Substitutions in a nanobody directed at ClpS

The site on the bacterial ATP-dependent Clp protease adapter protein ClpS posed a mixed chemical problem. Acidic side chains and exposed loop backbone lay beside nonpolar side chains from neighbouring helices, so a binder had to cover hydrophobic surface without leaving polar groups buried and unpaired. The starting binder was a nanobody (VHH) of 121 residues. None of the binders was made or assayed, and all structures and binding effects were computed.

Target sequence: MSEDDKSPRRIKPDRDGQTAVLDRPKLKRPPLYKVILLNDDYTTQEFVVLILRKFFQKNMEQSIELMRAVHNTGRGVAGVYPYDIAVTKVKQVENLAQQFEMPLRLTIEAE

Starting sequence: QVQLVESGGGLVQAGGSLRLSCAASGFNLGKFTVWWYRQAPGKEREWVAAIRLLLGETWYADSVKGRFTISRDNAKNTVYLQMNSLKPEDTAVYYCNVERTTMAGRSYNYWGQGTQVTVSA

Folding the sequences together gives this model.
């Protein structure tokens, strides 16, 4: 209904002489992708908190919670975004990690 | 090998100034939060100031706020503590510190040997 408030209801006058209403299919949102941090023995917790605050808008409490997930399971979800945004986030983090000589790895998975 | 070396301590009259240095070898200080602590004889070690990696945010203990300034010179791999308006109560051994804790939970804690600051009345 929200997109349909401005979406025209299509009337196809060339169908068999009767007026027919063709509702435009409501488009689903594009698929979303998880940006996932992978555990390692060299990347510092301080660096992870930094990138979470800078690129994923996490506060300290959220960053600590994610760090526990990474420690306990080997991976943690930093955020969920459309594909282009997820790729951009990964590139931004990888560039900063290289500057800081941190081997942090990120992956992208469909939600 | 990671090493931290403090310098710049000495004897100074109350109201005077000193600048302490914390120089690192074996790693880049700009990639870590650097802390200053001090310990007076018979007292527990207390935190004084800190400078955060990347953004350079600084924090100070209430007892030194407005008198001490922490700064970083990445080209020299050195962190400074500028101490102004010194008081006899500032007399202590001053230490710089870096804690490195990895995502896997492995923790390394690096301290220098300290530099003595003595403030005479």
């Amino acid at each position: 209904m929200s997109e349909d408030d401005k979406s025209p209801r299509r009337i196809k006058p060339d169908r068999d002489g009767q007026t027919a209403v063709l509702d435009r299919p409501k488009l689903k949102r594009p698929p979303l992708y998880k940006v996932i941090l992978l555990n390692d023995d060299y990347t510092t917790q301080e660096f992870v908190v930094l990138i979470l605050r800078k690129f994923f808008q996490k506060n300290m409490e959220q960053s600590i919670e994610l760090m526990r997930a990474v420690h306990n399971t080997g991976r943690g979800v930093a955020g969920v975004y459309p594909y282009d945004i997820a790729v951009t986030k990964v590139k931004q983090v990888e560039n900063l990690a290289q500057q800081f000589e941190m081997p942090l790895r990120l992956t992208i998975e469909a939600e | 090998q990671v090493q931290l070396v403090e310098s710049g301590g000495g004897l100074v009259q109350a109201g005077g100034s000193l600048r302490l240095s914390c120089a690192a070898s074996g790693f880049n200080l700009g990639k870590f939060t650097v802390w200053w602590y001090r310990q007076a004889p018979g007292k527990e070690r207390e935190w004084v100031a800190a400078i955060r990696l990347l953004l350079g945010e600084t924090w100070y203990a209430d007892s030194v706020k407005g008198r001490f300034t922490i700064s970083r010179d990445n080209a020299k791999n050195t962190v400074y503590l500028q101490m102004n308006s010194l008081k006899p109560e500032d007399t202590a051994v001053y230490y710089c510190n870096v804690e490195r804790t990895t995502m896997a939970g492995r923790s390394y804690n690096y301290w220098g040997q300290g530099t003595q600051v003595t403030v005479s009345a």

Residues were numbered sequentially along each chain, without an antibody numbering scheme, and belong to the binder unless assigned to the target. In the starting model, CDR3 residues 100 to 104 ran along target Asn39 to Gln45, forming backbone hydrogen bonds. In CDR2, Leu53 and Leu54 rested against target Leu50 and Phe100. In CDR1, Lys31 formed a salt bridge with target Glu101, and Thr33 hydrogen-bonded to target Glu46. Each variant was compared with the parent, meaning the best design at that point.

(1) Swapping in Gly30Ile + Thr101Val was predicted to make the nanobody a stronger binder, and this variant became the parent. Ile30 in CDR1 only grazed target Phe100, as glycine had, and Val101 in CDR3 kept threonine's backbone hydrogen bond and packing with target Gln45. Nearby, Leu54 gained contact with target Glu46 and Phe47, Lys31 shifted from target Phe100 to Met102, and Leu53 left target Phe100. Arg52 also moved clear of the like-charged target Arg53. This resettling may have helped, but neither substitution could be credited from this comparison.

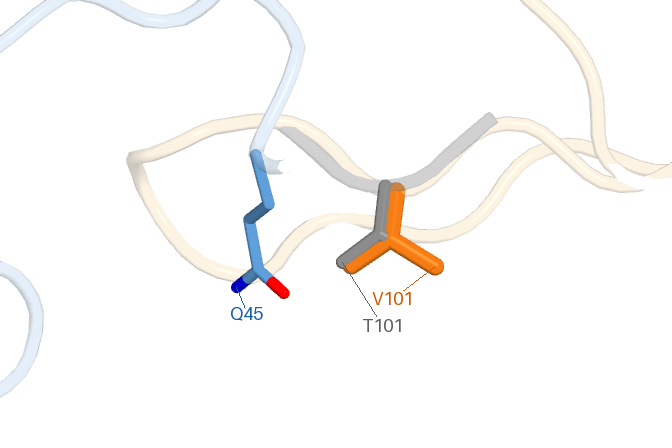
Thr101Val beside target Gln45, with the old side chain in gray, the new one in orange and the target in blue. The close-ups each come from a single predicted structure, whose polar contacts are dashed; the description keeps to bonds found in a majority of the models.

(2) There was reason to expect that Phe32Leu + Thr102Ser would make binding much weaker, and the parent was kept. Phe32 in CDR1 had made no consistent target contact, whereas Thr102 had lain against target Asp41 and Tyr42 and bonded through its backbone to target Gln45. The variant could not be placed reliably on ClpS. Loss of either the aromatic ring or threonine's methyl group could have been responsible.

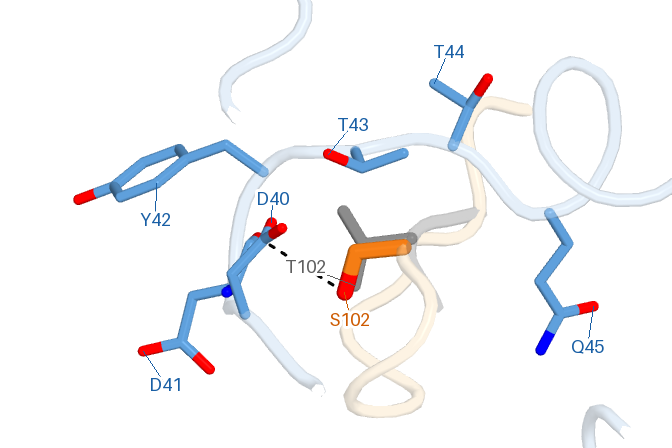
Thr102Ser with the target segment from Asp40 to Gln45.

(3) Applied alone, Phe32Thr was predicted to be highly detrimental to binding, and it was discarded. Again no dependable bound arrangement emerged. Since Phe32 had no stable contact with ClpS, lost interface packing did not explain the result. The ring may instead have supported the shape of CDR1, which a small polar side chain would do poorly.

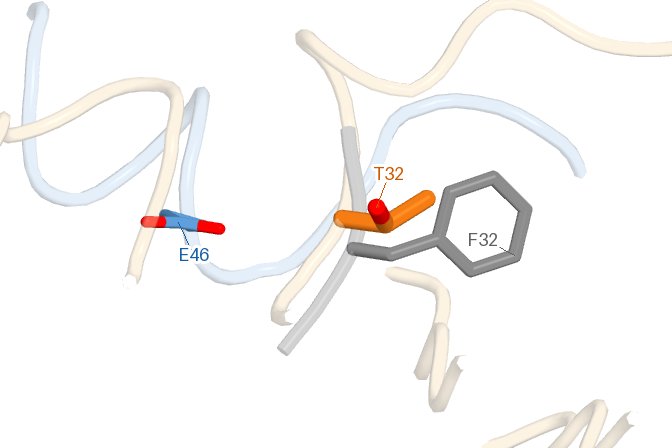
Phe32Thr shown with target Glu46.

(4) Arg100Asn within CDR3 favored binding in the prediction and was carried forward. Both side chains lay against target Thr44, while Met103 lost contact with target Asp40 and Val70. These contacts did not account for the gain. The result did suggest that a positive charge was unnecessary here, despite the acidic character of the site.

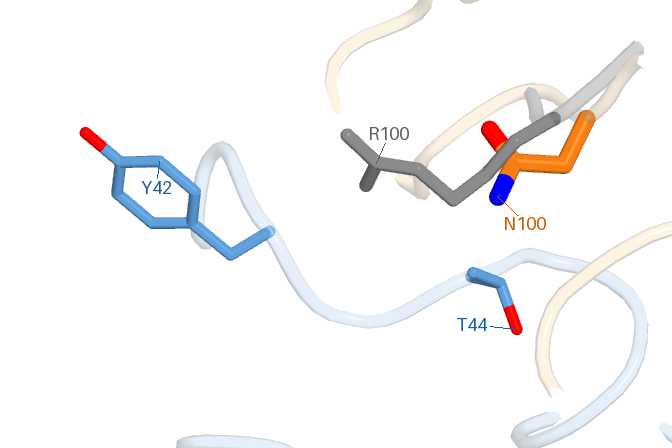
Arg100Asn beside target Tyr42 and Thr44.

(5) Under Val101Ser + Arg106Asn, the computed affinity hardly moved, and the parent stayed. Ser101 preserved the packing and backbone hydrogen bond with target Gln45. At binder position 106, a salt bridge to target Asp41 gave way to a hydrogen bond with that residue's backbone. Lys31 gained a salt bridge with target Glu101, while Ala104 lost its backbone bond to target Asp40, so the polar changes may have offset one another.

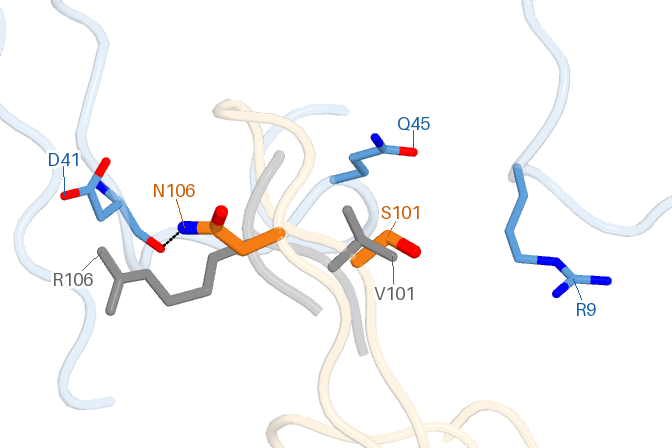
Val101Ser + Arg106Asn with target Arg9, Asp41 and Gln45, the parent superimposed on the variant's pose.

(6) Introducing Leu54Val + Met103His was expected to leave a far weaker binder, and the pair was dropped. Leu54 had covered target Glu46, Phe47, Leu50 and Phe100. Met103 had sat among target Asn39, Thr43, Val48 and Leu104, pairing its backbone with that of target Thr43. The modelled complex was too uncertain to give new contacts. A rigid, polar imidazole might fit poorly where flexible methionine had been, although its effect was not isolated.

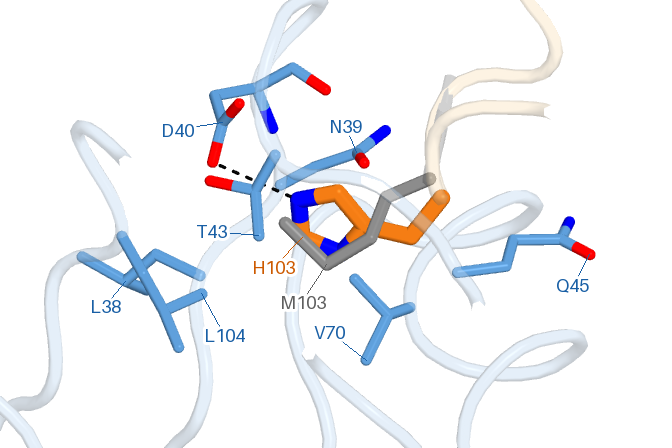
Met103His among target Leu38, Asn39, Asp40, Thr43, Gln45, Val70 and Leu104.

(7) For Leu54Val alone, there was reason to expect weaker binding, and the parent was retained. Valine still met target Phe47, Leu50 and Phe100 but no longer reached target Glu46, and Arg52 came close to the positive target Arg53. New hydrogen bonds from Asn28 to target Glu101 and from Thr102 to target Asp41 apparently did not compensate. The loss was smaller than in variant 6, suggesting that Met103His had added harm there.

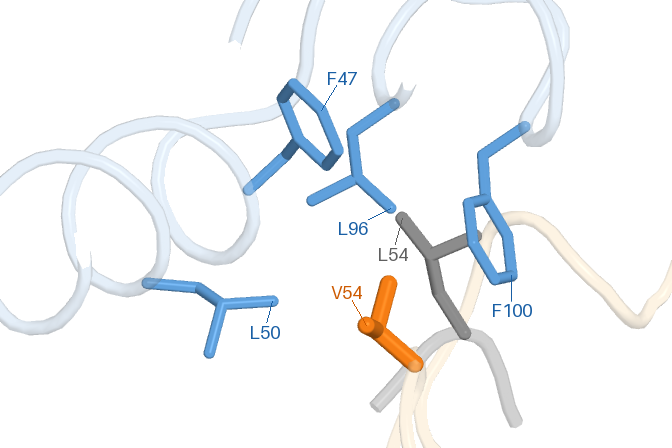
Leu54Val with target Phe47, Leu50, Leu96 and Phe100, the parent overlaid on the variant's pose.

(8) Applied to the parent, the reversion Ile30Gly was predicted to be detrimental to binding, so isoleucine stayed. In this parent Ile30 packed against target Phe100, which glycine scarcely reached. Leu54 also lost contact with target Glu46, although Asn100 gained a hydrogen bond to it. A side chain at position 30 therefore appeared useful, perhaps by covering the target's aromatic ring or by limiting the flexibility of CDR1.

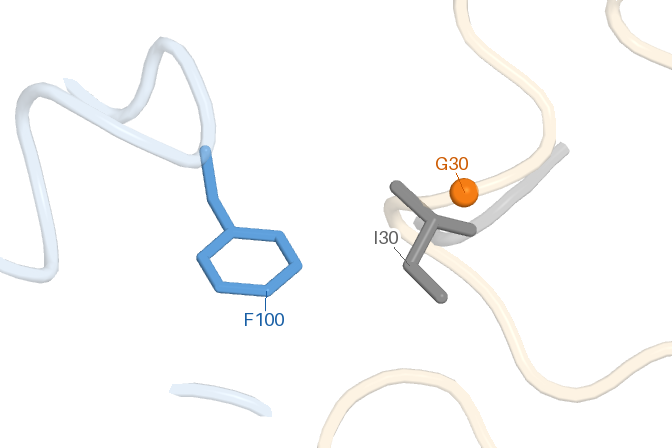
Ile30Gly next to target Phe100.

(9) The reversion Val101Thr within CDR3 had a neutral influence on modelled binding and was not adopted. The similarly shaped side chains both lay against target Gln45, and the backbone hydrogen bond persisted. Arg106 lost its salt bridge with target Asp41 at no evident cost. Together with variant 8, this pointed to Gly30Ile as the likelier source of the gain in variant 1.

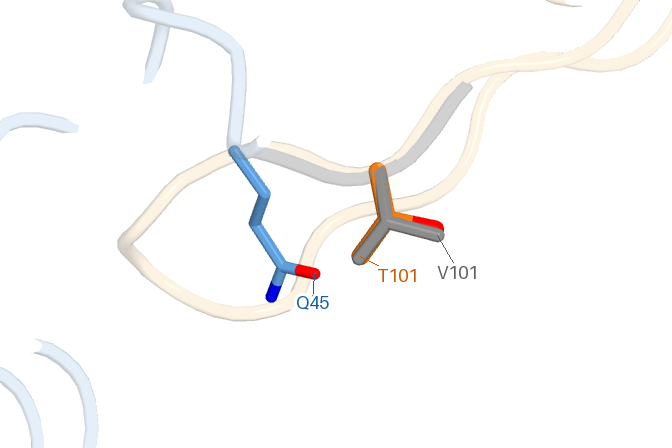
Val101Thr alongside target Gln45.

(10) Under Thr33Arg, the predicted affinity stayed about level, and the parent was unchanged. A hydrogen bond from this CDR1 position to target Glu46 became a salt bridge. The added attraction may have been cancelled by the cost of stripping water from the charges and ordering a long side chain.

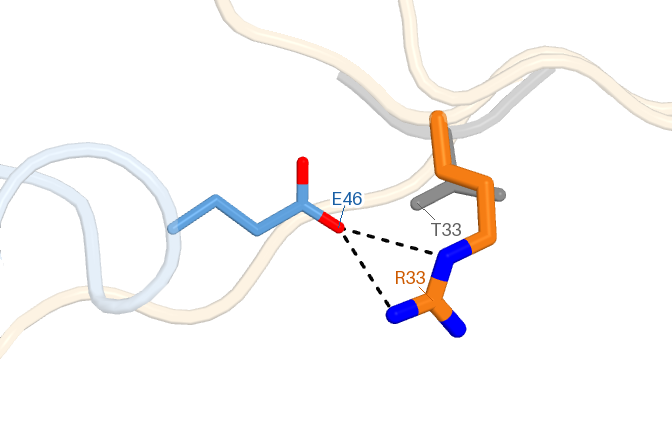
Thr33Arg with target Glu46.

(11) Swapping in Arg52Gln + Asn100His was predicted to give a roughly equally good binder, and neither substitution was kept. Arg52 had packed and formed a salt bridge with target Glu46, which glutamine only brushed. His100 likewise made less contact with target Thr44 than asparagine had. Met103 left target Leu104 and gained target Gln45, Met67 and Val70, a repacking that may have balanced the losses.

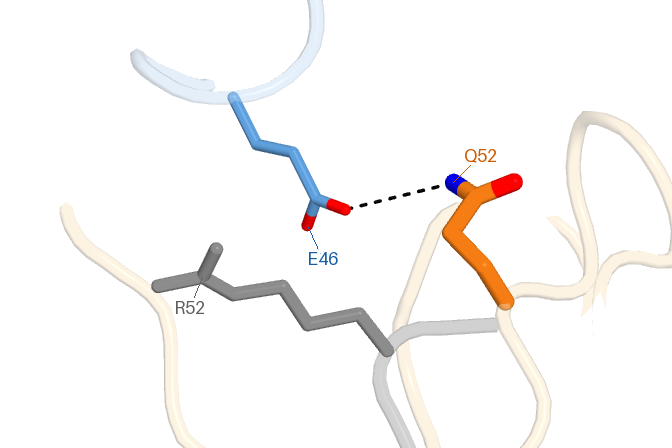
Arg52Gln near target Glu46.

(12) There was reason to expect that Ile30Glu + Asn100Ile would make binding neither stronger nor weaker, and the parent stood. Packing became marginal both between position 30 and target Phe100 and between position 100 and target Thr44. Arg52 lost its hold on target Glu46, but Lys31 moved onto target Phe100 and paired with target Glu101, possibly compensating. Position 30 thus did not strictly require a hydrophobic residue, at least in this combination.

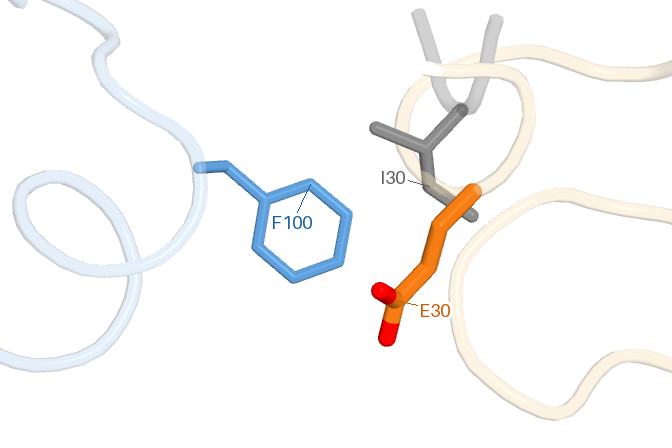
Ile30Glu beside target Phe100.

(13) Applied together, Leu54Tyr + Ala104Gln were predicted to be detrimental to binding and were set aside. Tyr54 kept leucine's partners and added target Met102. Gln104 lay against target Asn39, Asp40 and Asp41 but lacked alanine's backbone hydrogen bond to target Asp40. Broader contact was evidently not enough. Either bulky side chain may have disturbed the seating of its loop, and their effects could not be separated.

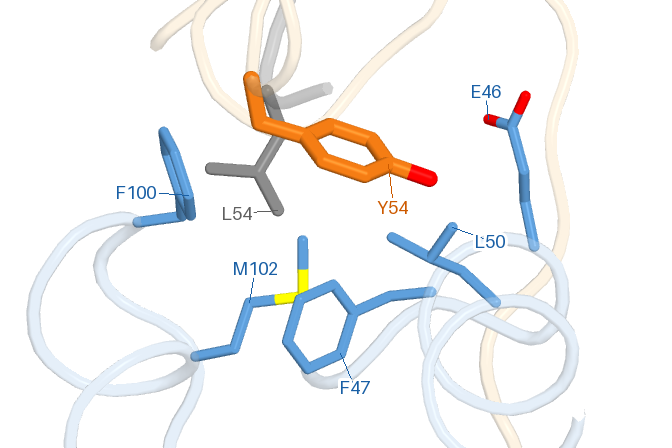
Leu54Tyr with target Glu46, Phe47, Leu50, Phe100 and Met102, the parent superimposed on the variant's pose.

(14) Phe32Asn + Arg52His, within CDR1 and CDR2, disfavored binding in the prediction, and the parent was kept. Asn32, like phenylalanine in this parent, only skimmed target Glu46. His52 replaced arginine's packing and salt bridge with a hydrogen bond to the same glutamate, and Leu54 lost contact with it. Variants 3 and 11 made removal of Phe32 the more plausible cause, although the penalty was milder than with Phe32Thr.

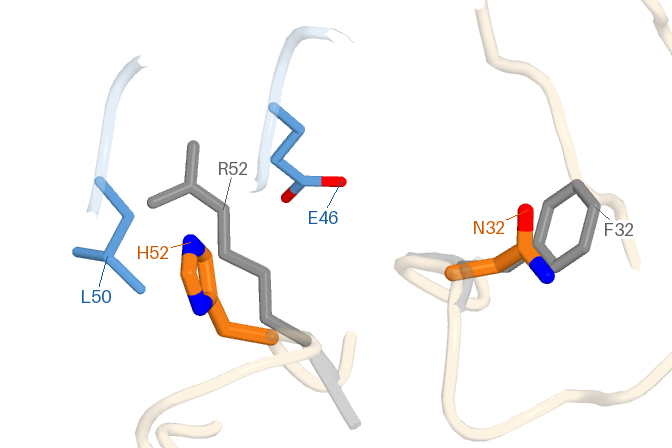
Phe32Asn + Arg52His with target Glu46 and Leu50, the parent overlaid on the variant's pose.

(15) Under Leu54Met + Glu57Asp, the computed affinity moved upward, and this variant became the parent. Met54 contacted target Glu46, Phe47, Leu50 and Phe100, just as leucine had. Asp57 gave up glutamate's faint contact with target Arg53, and the salt bridges from Arg52 to target Glu46 and from Arg106 to target Asp41 disappeared. Unbranched methionine may have conformed better to the largely nonpolar patch, but the contacts did not establish this, and neither substitution was examined alone.

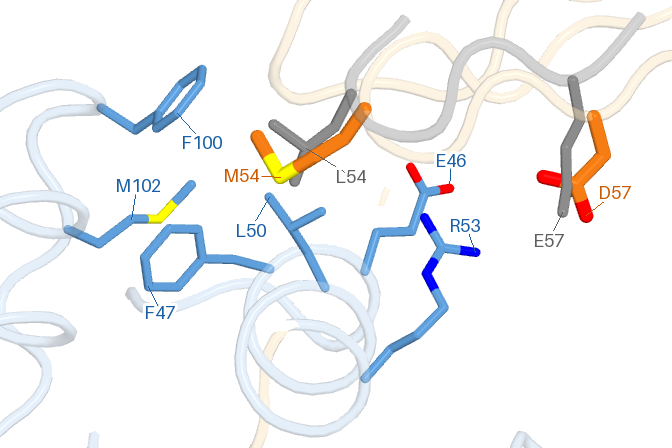
Leu54Met + Glu57Asp with target Glu46, Phe47, Leu50, Arg53, Phe100 and Met102.

(16) Introducing Ala104Ser was expected to leave binding about as strong as before, and alanine was retained. Serine preserved the backbone bond to target Asp40 and the packing against target Asp41, and added hydrogen bonds to target Asn39 and Asp41. These may simply have replaced bonds to water, giving little net benefit.

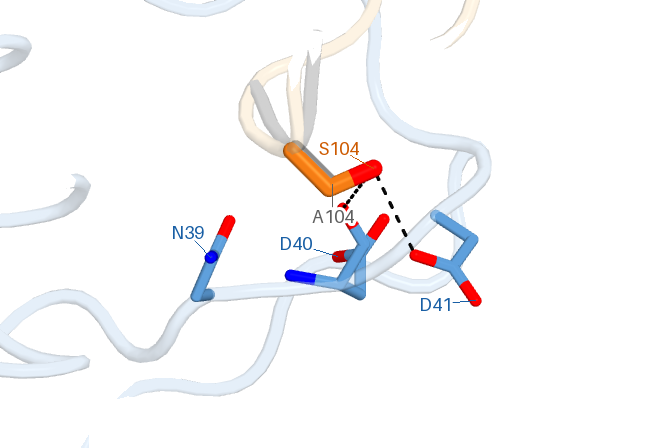
Ala104Ser beside target Asn39, Asp40 and Asp41.

(17) With Leu55Asn + Val101Ile, there was reason to expect much weaker binding, and the variant was rejected. Leu55 in CDR2 had rested on target Glu46, Val49 and Leu50, whereas asparagine kept only a glancing contact with target Leu50. Ile101 maintained valine's interactions with target Gln45. Because position 101 had tolerated other residues, the loss of nonpolar cover on the target helix was the likelier explanation.

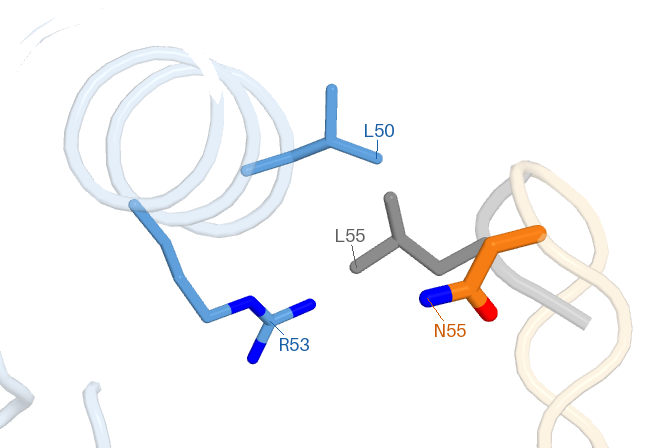
Leu55Asn with target Leu50 and Arg53, the parent superimposed on the variant's pose.

(18) Applied to the parent, Leu55Tyr + Thr102Asp was predicted to be severely detrimental to binding and was not carried forward. No trustworthy placement was obtained, so only the old contacts offered clues. Tyrosine may have been too large for leucine's place against target Glu46, Val49 and Leu50. Aspartate would have put a negative charge beside target Asp41, where Thr102 had packed and bonded to the backbone. Either change, or both, could have caused the loss.

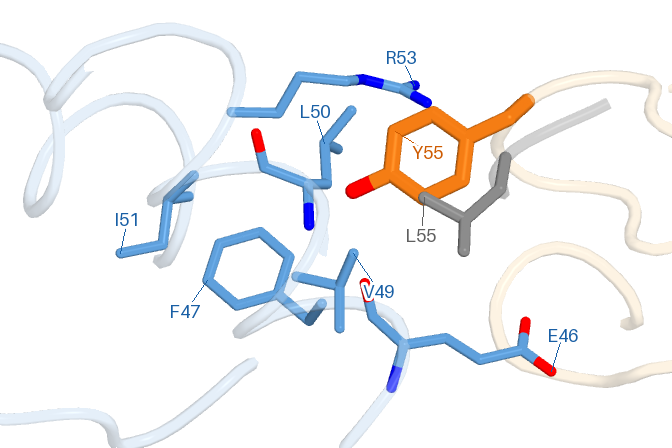
Leu55Tyr with target Glu46, Phe47, Val49, Leu50, Ile51 and Arg53, the variant superimposed on the parent's pose.

The best design overall was variant 15, which carried Gly30Ile + Leu54Met + Glu57Asp + Arg100Asn + Thr101Val relative to the start. It was predicted to bind far better than the starting nanobody, although its interface was modelled with only moderate confidence.

Final sequence: QVQLVESGGGLVQAGGSLRLSCAASGFNLIKFTVWWYRQAPGKEREWVAAIRLMLGDTWYADSVKGRFTISRDNAKNTVYLQMNSLKPEDTAVYYCNVENVTMAGRSYNYWGQGTQVTVSA

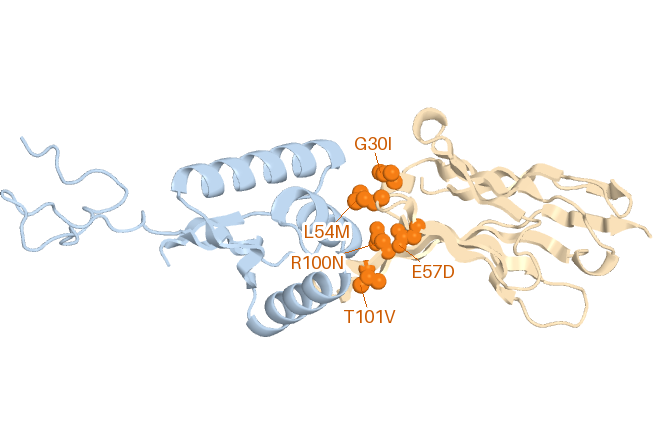
The whole final complex, with ClpS in pale blue, the nanobody in pale orange and the side chains that differ from the start as orange spheres.

Overall, the predictions favored a CDR3 whose backbone at positions 101 to 104 paired with target Asp40, Thr43 and Gln45. Position 101 accepted valine, threonine or serine, consistent with a mainly backbone role. The favored design kept Thr102 against target Asp41 and Tyr42, flexible Met103 against target Val48 and Leu104, and a small residue at 104, where serine served as well as alanine. Serine or aspartate at 102, histidine at 103 and glutamine at 104 appeared only in unfavorable pairs, so the case for avoiding them was indirect. At position 100, asparagine was preferred to arginine.

Over target Phe47, Val49, Leu50 and Phe100, the predictions favored medium-sized nonpolar side chains: methionine or leucine at binder position 54, leucine at 55, and isoleucine over glycine at 30. They argued against shortening position 54 to valine and, less directly, against tyrosine at 54 or 55 and asparagine at 55. They also favored keeping Phe32, since every variant lacking it fared worse despite its minimal contact with ClpS. Extra salt bridges and side-chain hydrogen bonds brought little predicted benefit at this acidic site, where backbone pairing and well-fitted nonpolar contact appeared to matter more.